Substitutions in a nanobody directed at a putative Se/S carrier protein

The surface covered by the nanobody was largely helical, with a short adjoining loop, and presented small and aliphatic side chains beside a few polar ones. It belonged to a putative Se/S carrier protein-like domain-containing protein from Bacillota, of which the sequence below may be a single domain.

Target sequence: MEHYFLFAFDSPHAAISAQRLLSGCGAVVMPTLRSITASCGMSLRLRDEAIEQAKAIMRASGISPALYRLYRVEQEGKETRCNLVEF

Starting nanobody sequence: QVQLVESGGGLVQPGGSLRLSCAASGSTSNILLMGWYRQAPGEQRESVASMNDDGIAFYADSVKGRFTISRDNAKNTVALQMNSLKPEDTAVYYCHAVTLSRGKTNLYWGQGTQVTVSS

Predicted complex (target, then binder):
Amino acid sequence: MEHYFLFAFDSPHAAISAQRLLSGCGAVVMPTLRSITASCGMSLRLRDEAIEQAKAIMRASGISPALYRLYRVEQEGKETRCNLVEF
Amino acid sequence: QVQLVESGGGLVQPGGSLRLSCAASGSTSNILLMGWYRQAPGEQRESVASMNDDGIAFYADSVKGRFTISRDNAKNTVALQMNSLKPEDTAVYYCHAVTLSRGKTNLYWGQGTQVTVSS
């Protein structure tokens, strides 16, 4: 079973700002998963080793918490499960 | 390496004003964000205000309309103008910065400056 972390956004400006701030954490742009309700189609994927720093940067960014959510995405074969991460 | 040095804290009466300043030195060529956190005794640290390098500012709801953040990107400084101060604003204020250097993002903190609002 593999997993990764995904930020999803409700504002294009929030997504673009986050992409800039997290570029040094290895954040990778990907399409927002169909199972995630978000108004912005751009999401940011992060691996396990980067997630705690990414959380710290997002808290420091001042971007409204109402404009984004963090998910832990688990993949097993063709099955995908997204779990909301509160931080 | 980036070093952040705060100044401008002090004791002020309720309703008064203070201006905090923070200067960044060292490897300052790409500072993506500068901002302020605060921590009151017995409380968790909270974000107060921040500003991206393109001038977009973010504020905590508790300070909107009273505090104003500004940056001078040429001098790598950030300032926080704090007006209409309340006892609840009493805290240690920390400067912080997010930088991008050699493809890596780094987060730096200052040592803090005390702000006390008391009659």
């Amino acid at each position: 079973m593999e997993h990764y972390f995904l930020f999803a956004f409700d504002s294009p400006h929030a997504a673009i700002s986050a992409q800039r701030l997290l570029s040094g954490c290895g954040a990778v742009v990907m399409p927002t998963l169909r199972s995630i309700t978000a108004s912005c189609g751009m999401s940011l994927r992060l691996r396990d080793e980067a997630i705690e720093q990414a959380k710290a940067i997002m808290r420091a960014s001042g971007i409204s918490p109402a404009l984004y959510r963090l998910y832990r995405v688990e993949q097993e074969g063709k099955e995908t499960r997204c779990n909301l991460v509160e931080f | 390496q980036v070093q952040l040095v705060e100044s401008g804290g002090g004791l002020v009466q309720p309703g008064g004003s203070l201006r905090l300043s923070c200067a960044a030195s060292g490897s300052t060529s790409n500072i993506l964000l500068m901002g302020w956190y605060r921590q009151a005794p017995g409380e968790q640290r909270e974000s107060v205000a921040s500003m991206n390098d393109d001038g977009i500012a973010f504020y905590a709801d508790s300070v909107k309309g009273r505090f104003t953040i500004s940056r001078d990107n040429a001098k790598n400084t950030v300032a926080l103008q704090m007006n209409s101060l309340k006892p609840e604003d009493t805290a240690v204020y920390y400067c912080h910065a997010v930088t991008l250097s050699r493809g890596k993002t780094n987060l730096y903190w200052g040592q803090g400056t005390q702000v006390t609002v008391s009659s």

All structures and effects described here were computed, and none was confirmed by experiment. Residues are numbered sequentially along each chain, without an antibody numbering scheme. Each design was made from the baseline, the best binder up to that point, and compared with it.

The first design carried p.Asp53Gly in CDR2, where the aspartate only grazed target Arg20. Introduced into the starting binder, it was a predicted setback for binding and was not kept. The variant could not be placed reliably on the target. Glycine may have cost a useful negative charge near the arginine, or made the loop too flexible.

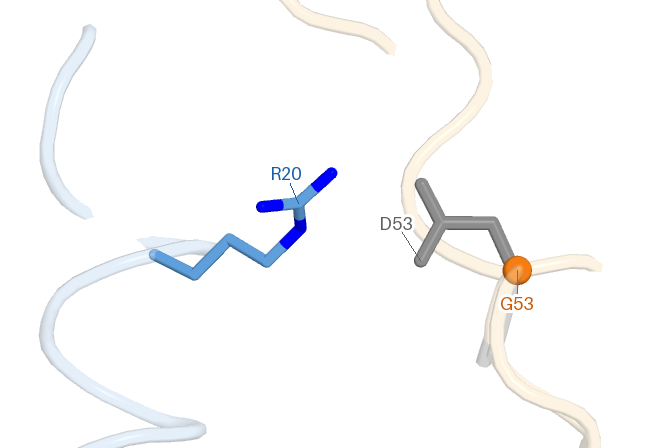
Binder p.Asp53Gly, laid onto the earlier design's pose near target Arg20, with the old side chain gray, the new residue orange and the target blue. Only one of the repeated predictions is pictured each time, with dashes for its possible hydrogen bonds; a bond that most other predictions lack is treated as absent in the text.

Two CDR3 substitutions were combined in p.Val98Ile/p.Ser101Tyr. Val98 lay against target Leu21, while Ser101 had no steady contact with the target. The variant gave a predicted affinity gain and became the baseline. Ile98 kept Leu21 and also reached target Ala60, whereas Tyr101 found no lasting partner. Isoleucine's extra carbon plausibly filled a nonpolar gap, although this design alone could not divide the credit.

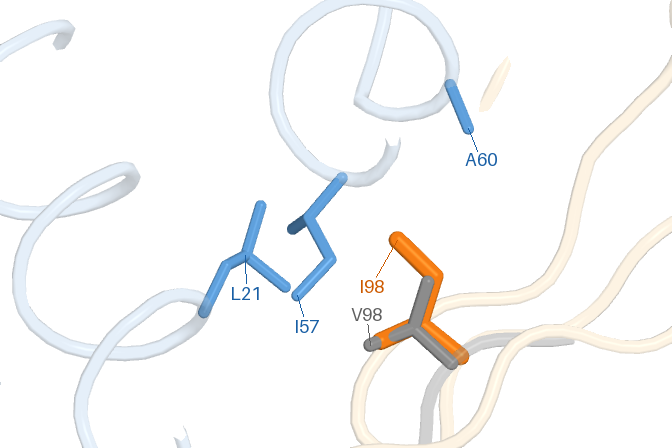
Binder p.Val98Ile with target Leu21, Ile57 and Ala60.

In CDR2, p.Asn52Leu replaced an asparagine that just brushed target Ser17. In the modelled complex this was an affinity-enhancing change, and it was carried forward. Leu52 rested against target Ser17 and Arg20, and binder Leu32 now met Arg20 too. Arginine has a hydrocarbon stem beneath its charged tip, and leucine probably covered this part of the helix better than a polar amide did.

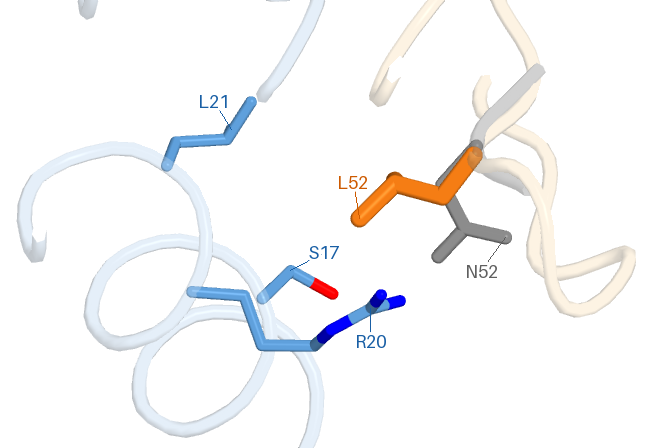
Binder p.Asn52Leu with target Ser17, Arg20 and Leu21.

The substitution p.Leu107Met altered a CDR3 leucine lying against target Ala56 and Ile57. It was predicted to improve binding and joined the baseline. Methionine touched the same residues, so the contacts did not explain the difference. Its flexible, unbranched chain may simply have fitted the helix more comfortably.

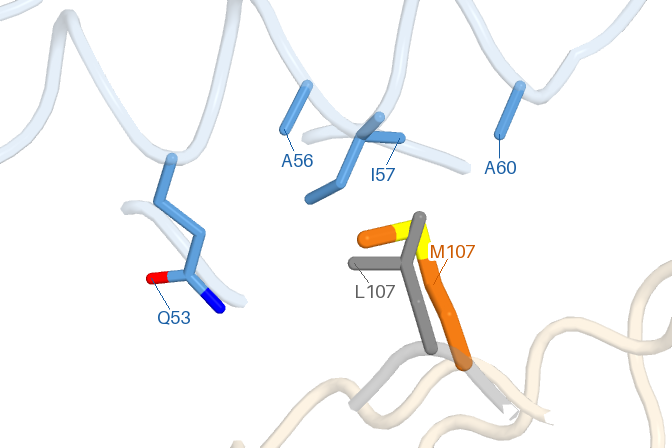
Binder p.Leu107Met with target Gln53, Ala56, Ile57 and Ala60.

Binder Ser50, at the base of CDR2, formed a hydrogen bond to the backbone of target Ser61. Variant p.Ser50Leu showed a large predicted loss of affinity and was discarded. No dependable binding arrangement emerged. Leucine lacks the hydroxyl needed for that bond, and its bulk was probably hard to accommodate so near the target's main chain.

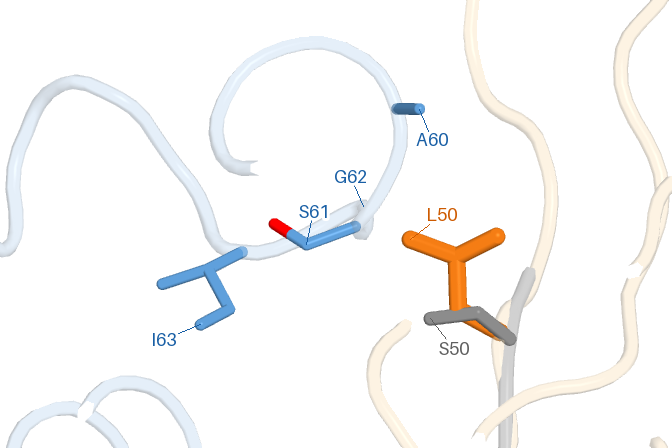
Binder p.Ser50Leu, laid onto the earlier design's pose, with target Ala60, Ser61, Gly62 and Ile63.

The next design, p.Phe58Tyr, added a hydroxyl to a CDR2 ring that covered target Ala14, Ser17, Gly62 and Ile63. The change was computed to be affinity-neutral, and the baseline stood. Tyr58 formed hydrogen bonds to target Ser17 and the His13 backbone and still lay against Ser17 and Ile63, but gave up Ala14 and Gly62. Binder Leu52 gained target Leu21 and binder Ile56 gained His13, while binder Leu32 lost Arg20. The new interactions apparently just balanced those surrendered.

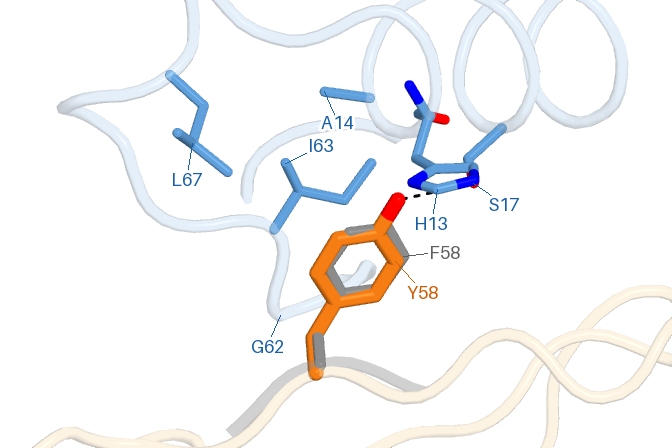
Binder p.Phe58Tyr with target His13, Ala14, Ser17, Gly62 and Ile63.

The reversion p.Leu52Asn removed the leucine that rested on target Ser17 and Arg20. Introduced into this baseline, it was a major setback for predicted binding and was dropped. Asn52 made a hydrogen bond to Ser17, and the backbone of binder Thr105 made one to target Gln53, but binder residues 52 and 32 both lost their hold on Arg20. Nonpolar coverage seemed to be worth more here than added hydrogen bonds, which must compete with water.

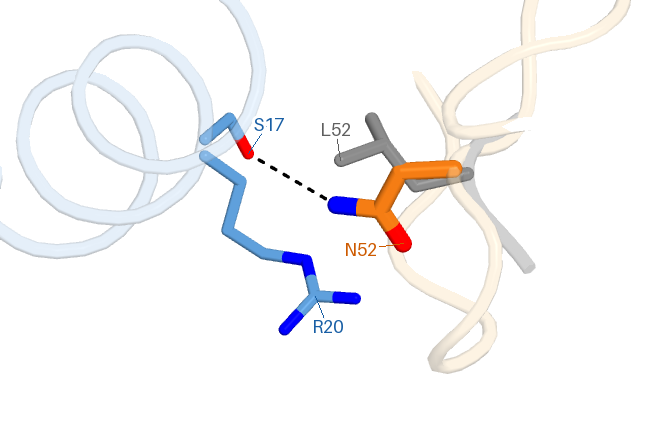
Binder p.Leu52Asn with target Ser17 and Arg20.

In p.Leu52Asn/p.Ile98Val, the same reversion was paired with shortening of Ile98, which touched target Leu21 and Ala60. Predicted affinity fell sharply, and the pair was not retained. The complex could not be modelled with confidence. Nonpolar contact had presumably been weakened on both helices, but since Asn52 alone had been costly, the valine's share could not be judged.

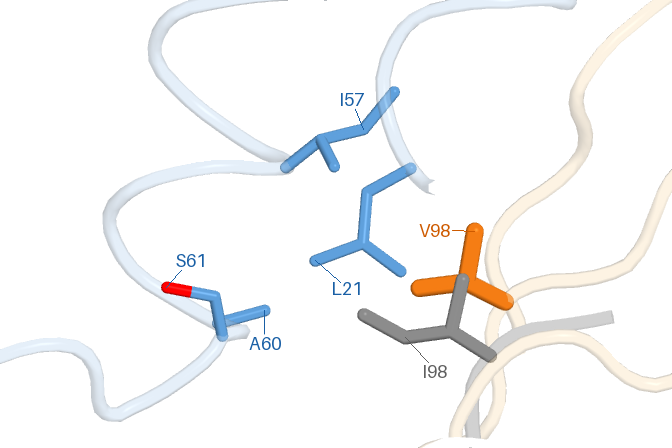
The p.Ile98Val substitution of the double variant, with target Leu21, Ile57, Ala60 and Ser61.

At the start of CDR3, p.His96Asn replaced a histidine that leaned on target Ala60 and formed a hydrogen bond to its backbone. In the modelled complex it left affinity about the same, and histidine stayed. Asn96 preserved the bond without the close packing. This suggested that a suitably placed hydrogen-bond donor was enough and that the ring added little.

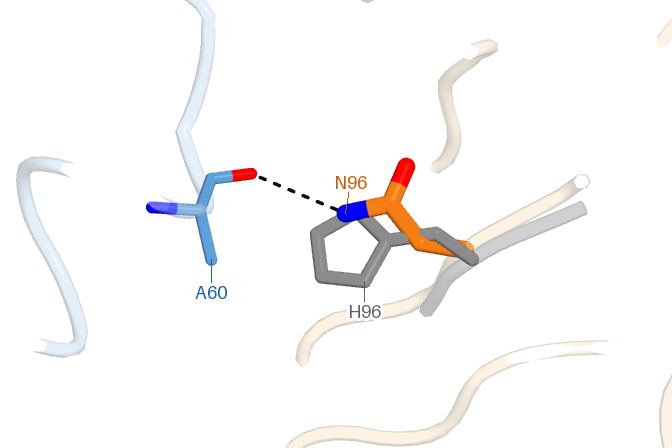
Binder p.His96Asn with target Ala60.

The design p.Asp53Glu/p.Phe58Asn changed two CDR2 residues. In this baseline Asp53 formed a salt bridge with target Arg20, and Phe58 spanned target Ala14, Ser17, Gly62 and Ile63. Together the substitutions were a severe predicted setback and were rejected. Glu53 kept the salt bridge, but Asn58 reached only Gly62 and Ile63. Binder Leu52 shifted from Arg20 to Leu21, and the Thr105 backbone bonded to target Gln53. Loss of the broad aromatic ring was the likelier cause, although neither substitution was examined alone.

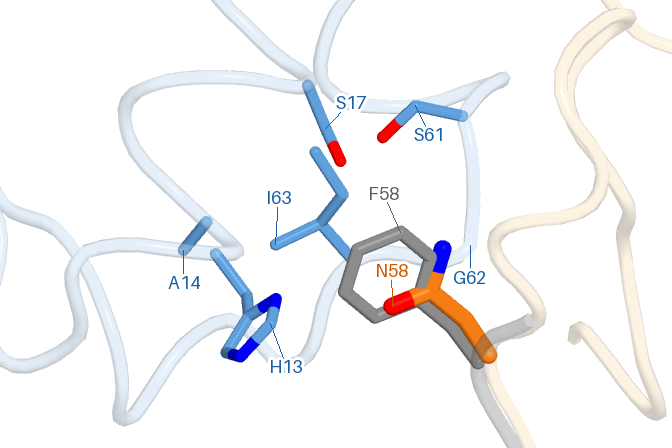
The p.Phe58Asn substitution of the double variant, with target Ala14, Ser17, Gly62 and Ile63.

On its own, p.Ile98Val trimmed the binder side chain that bridged target Leu21 and Ala60. The variant suffered a large predicted affinity loss, so isoleucine remained. Val98 kept Leu21 but no longer reached Ala60. Again binder Leu52 traded Arg20 for Leu21, and the Thr105 backbone bonded to target Gln53. Because Tyr101 was still present, this result isolated the value of Ile98, which probably lay in touching both helices at once.

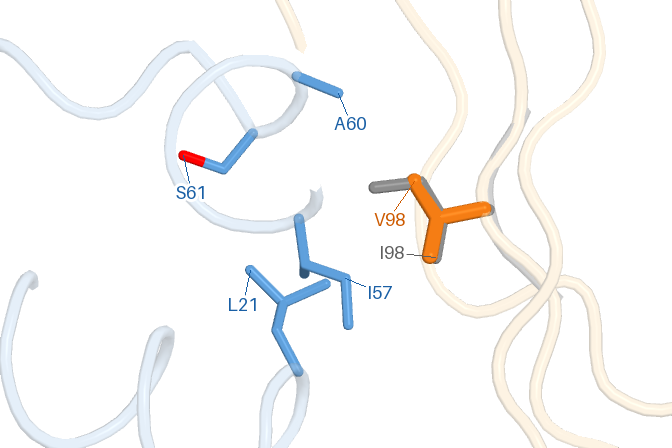
Binder p.Ile98Val with target Leu21, Ile57, Ala60 and Ser61.

The pair p.Ile98Trp/p.Thr105Ile enlarged that bridging residue and replaced a CDR3 threonine lying against target Ile57. For the computed complex this was a strongly affinity-reducing change, and it was set aside. No trustworthy placement was found. Tryptophan may have overfilled a space suited to isoleucine, though a contribution from Ile105 could not be excluded.

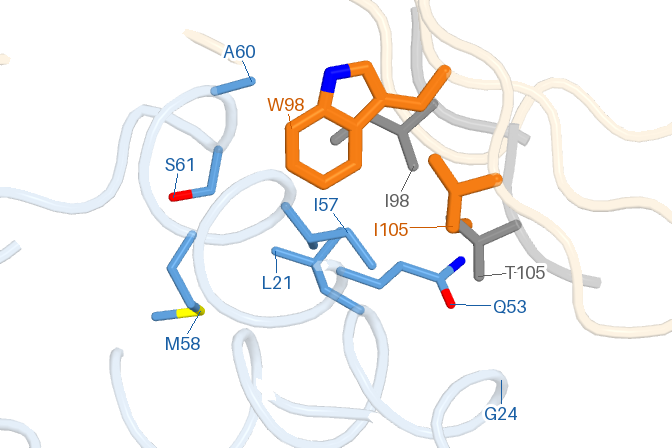
Binder p.Ile98Trp/p.Thr105Ile with target residues including Leu21, Gly24, Ile57 and Ala60.

With p.Ser50Tyr, the serine bonded to the backbone of target Ser61 gave way to an aromatic residue bearing its own hydroxyl. This was predicted to impair binding greatly and was not kept. As with leucine, the binder's position became uncertain. Tyrosine holds its hydroxyl much farther from the main chain, and the two results together implied that this site had room only for a small residue.

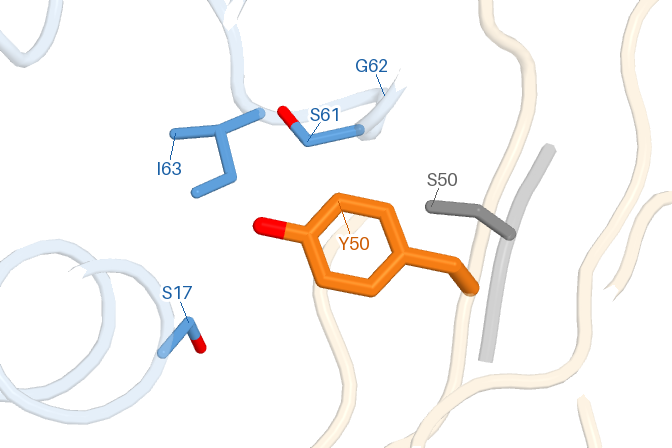
Binder p.Ser50Tyr with target Ser17, Ser61, Gly62 and Ile63.

The CDR2 substitution p.Ile56Asn concerned a side chain in only marginal contact with target Ser17. Predicted affinity was roughly at parity, and the baseline was unchanged. Asn56 settled against target His13, binder Leu52 gained Leu21, and binder Leu32 lost Arg20. The position probably lay at the rim, where polar and nonpolar groups served about equally.

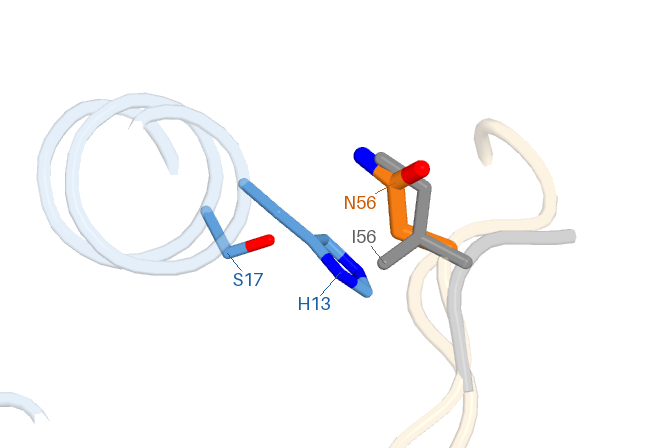
Binder p.Ile56Asn with target His13 and Ser17.

In CDR1, p.Leu32Tyr replaced a leucine nestled against target Arg20 and Leu21. The change was computed to reduce affinity steeply and was abandoned. The variant yielded no reliable complex, so its contacts were unknown. A long, rigid ring may have crowded the helix where the compact leucine had fitted.

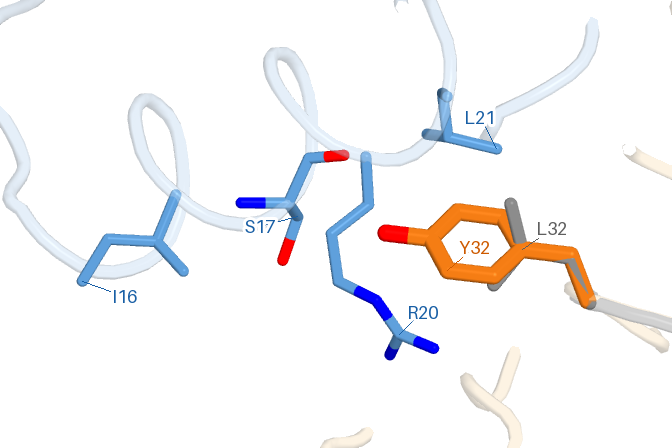
Binder p.Leu32Tyr, laid onto the earlier design's pose, with target Ile16, Ser17, Arg20 and Leu21.

The substitution p.Gly103Gln added a side chain to a CDR3 residue that skimmed target Gly24. It was a neutral change for predicted binding, and glycine was retained. Gln103 made the same faint contact, presumably because its side chain was left mostly in solvent.

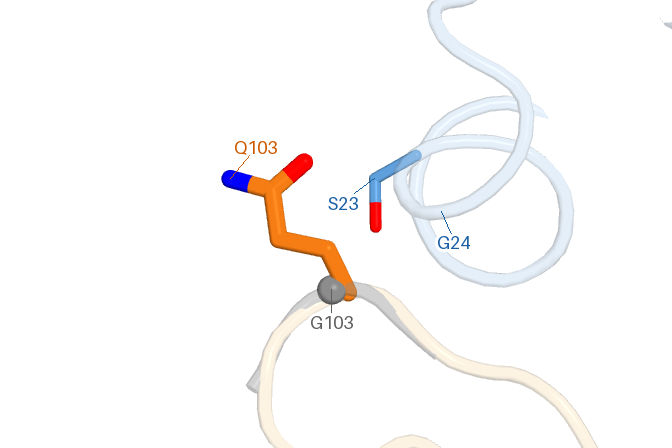
Binder p.Gly103Gln with target Ser23 and Gly24.

In p.Leu52Asp/p.Met107Leu, the substitutions affected the leucine on target Ser17 and Arg20 and the methionine on target Ala56 and Ile57. The variant showed a predicted affinity loss and was not adopted. Asp52 only grazed Ser17, forming no salt bridge with Arg20, and Leu107 touched target Ala60 instead. Binder Leu32 lost Arg20 and framework Tyr37 lost its hydrogen bond to the Ala60 backbone, while the Thr105 backbone gained one to target Gln53. The result agreed with the earlier preferences for Leu52 and Met107, but their effects could not be separated.

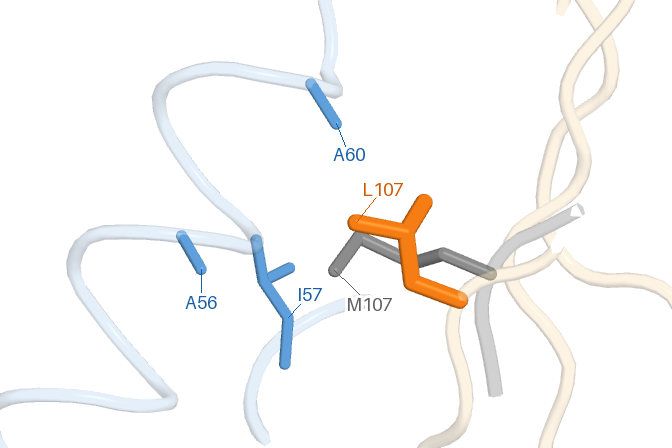
The p.Met107Leu substitution of the double variant, with target Ala56, Ile57 and Ala60.

The CDR2 design p.Asp54Gln/p.Phe58Tyr replaced an aspartate in a salt bridge with target Arg20, along with the ring covering target Ala14, Ser17, Gly62 and Ile63. In the modelled complex it enhanced affinity, and it became the baseline. Gln54 lay against Arg20, and Tyr58 again bonded to Ser17 and the His13 backbone. Binder Asn30 gained a hydrogen bond to Arg20, Leu52 added target Leu21, and binder Ile56 met His13. This time binder Leu32 kept Arg20. Since Tyr58 alone had been neutral, the gain probably came from Gln54 or from the combination. With binder Asp53 already pairing with the arginine, a second acid may have been less useful than a neutral side chain.

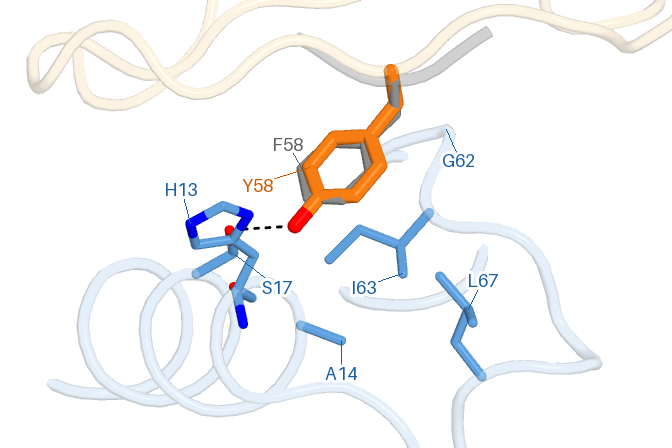
The p.Phe58Tyr substitution of the double variant, with target His13, Ala14, Ser17, Gly62 and Ile63.

This design was the best overall. It carried p.Asn52Leu/p.Asp54Gln/p.Phe58Tyr/p.Val98Ile/p.Ser101Tyr/p.Leu107Met, had a confidently modelled interface, and was predicted to bind far better than the starting nanobody.

Final nanobody sequence: QVQLVESGGGLVQPGGSLRLSCAASGSTSNILLMGWYRQAPGEQRESVASMLDQGIAYYADSVKGRFTISRDNAKNTVALQMNSLKPEDTAVYYCHAITLYRGKTNMYWGQGTQVTVSS

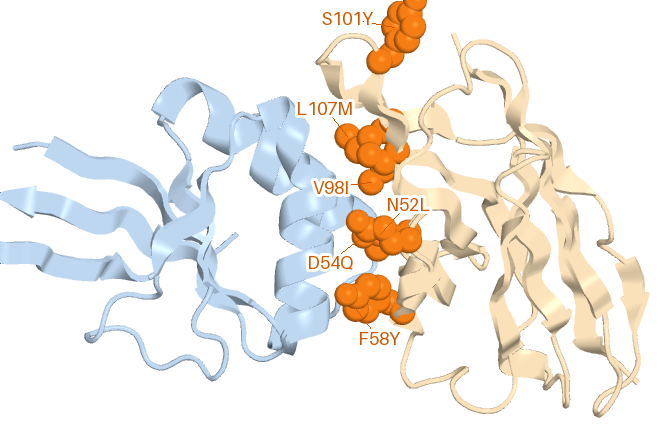
The whole final complex, with the target pale blue, the binder pale orange and the side chains that differ from the start as orange spheres.

Taken together, the predictions favored closely fitted nonpolar side chains on the target's helices: Ile98 between target Leu21 and Ala60, Leu32 and Leu52 around target Arg20 and Leu21, and Met107 against target Ala56. They favored a small Ser50 bonded to the target backbone, and were consistent with a hydrogen-bond donor at binder position 96 and an aromatic ring at 58. Binder Leu33 and Tyr37 also contacted the target but were never varied. Target Arg20 appeared best served by an acid at binder position 53 among neutral neighbors, including Gln54 when paired with Tyr58. Binder positions 56 and 103 tolerated the substitutions tried, and any benefit of Tyr101 remained unproven. The predictions disfavored bulkier residues at binder positions 32 and 50, a polar residue at 52, glycine at 53 and valine at 98, and, on the weaker evidence of paired substitutions, tryptophan at 98 and loss of the ring at 58.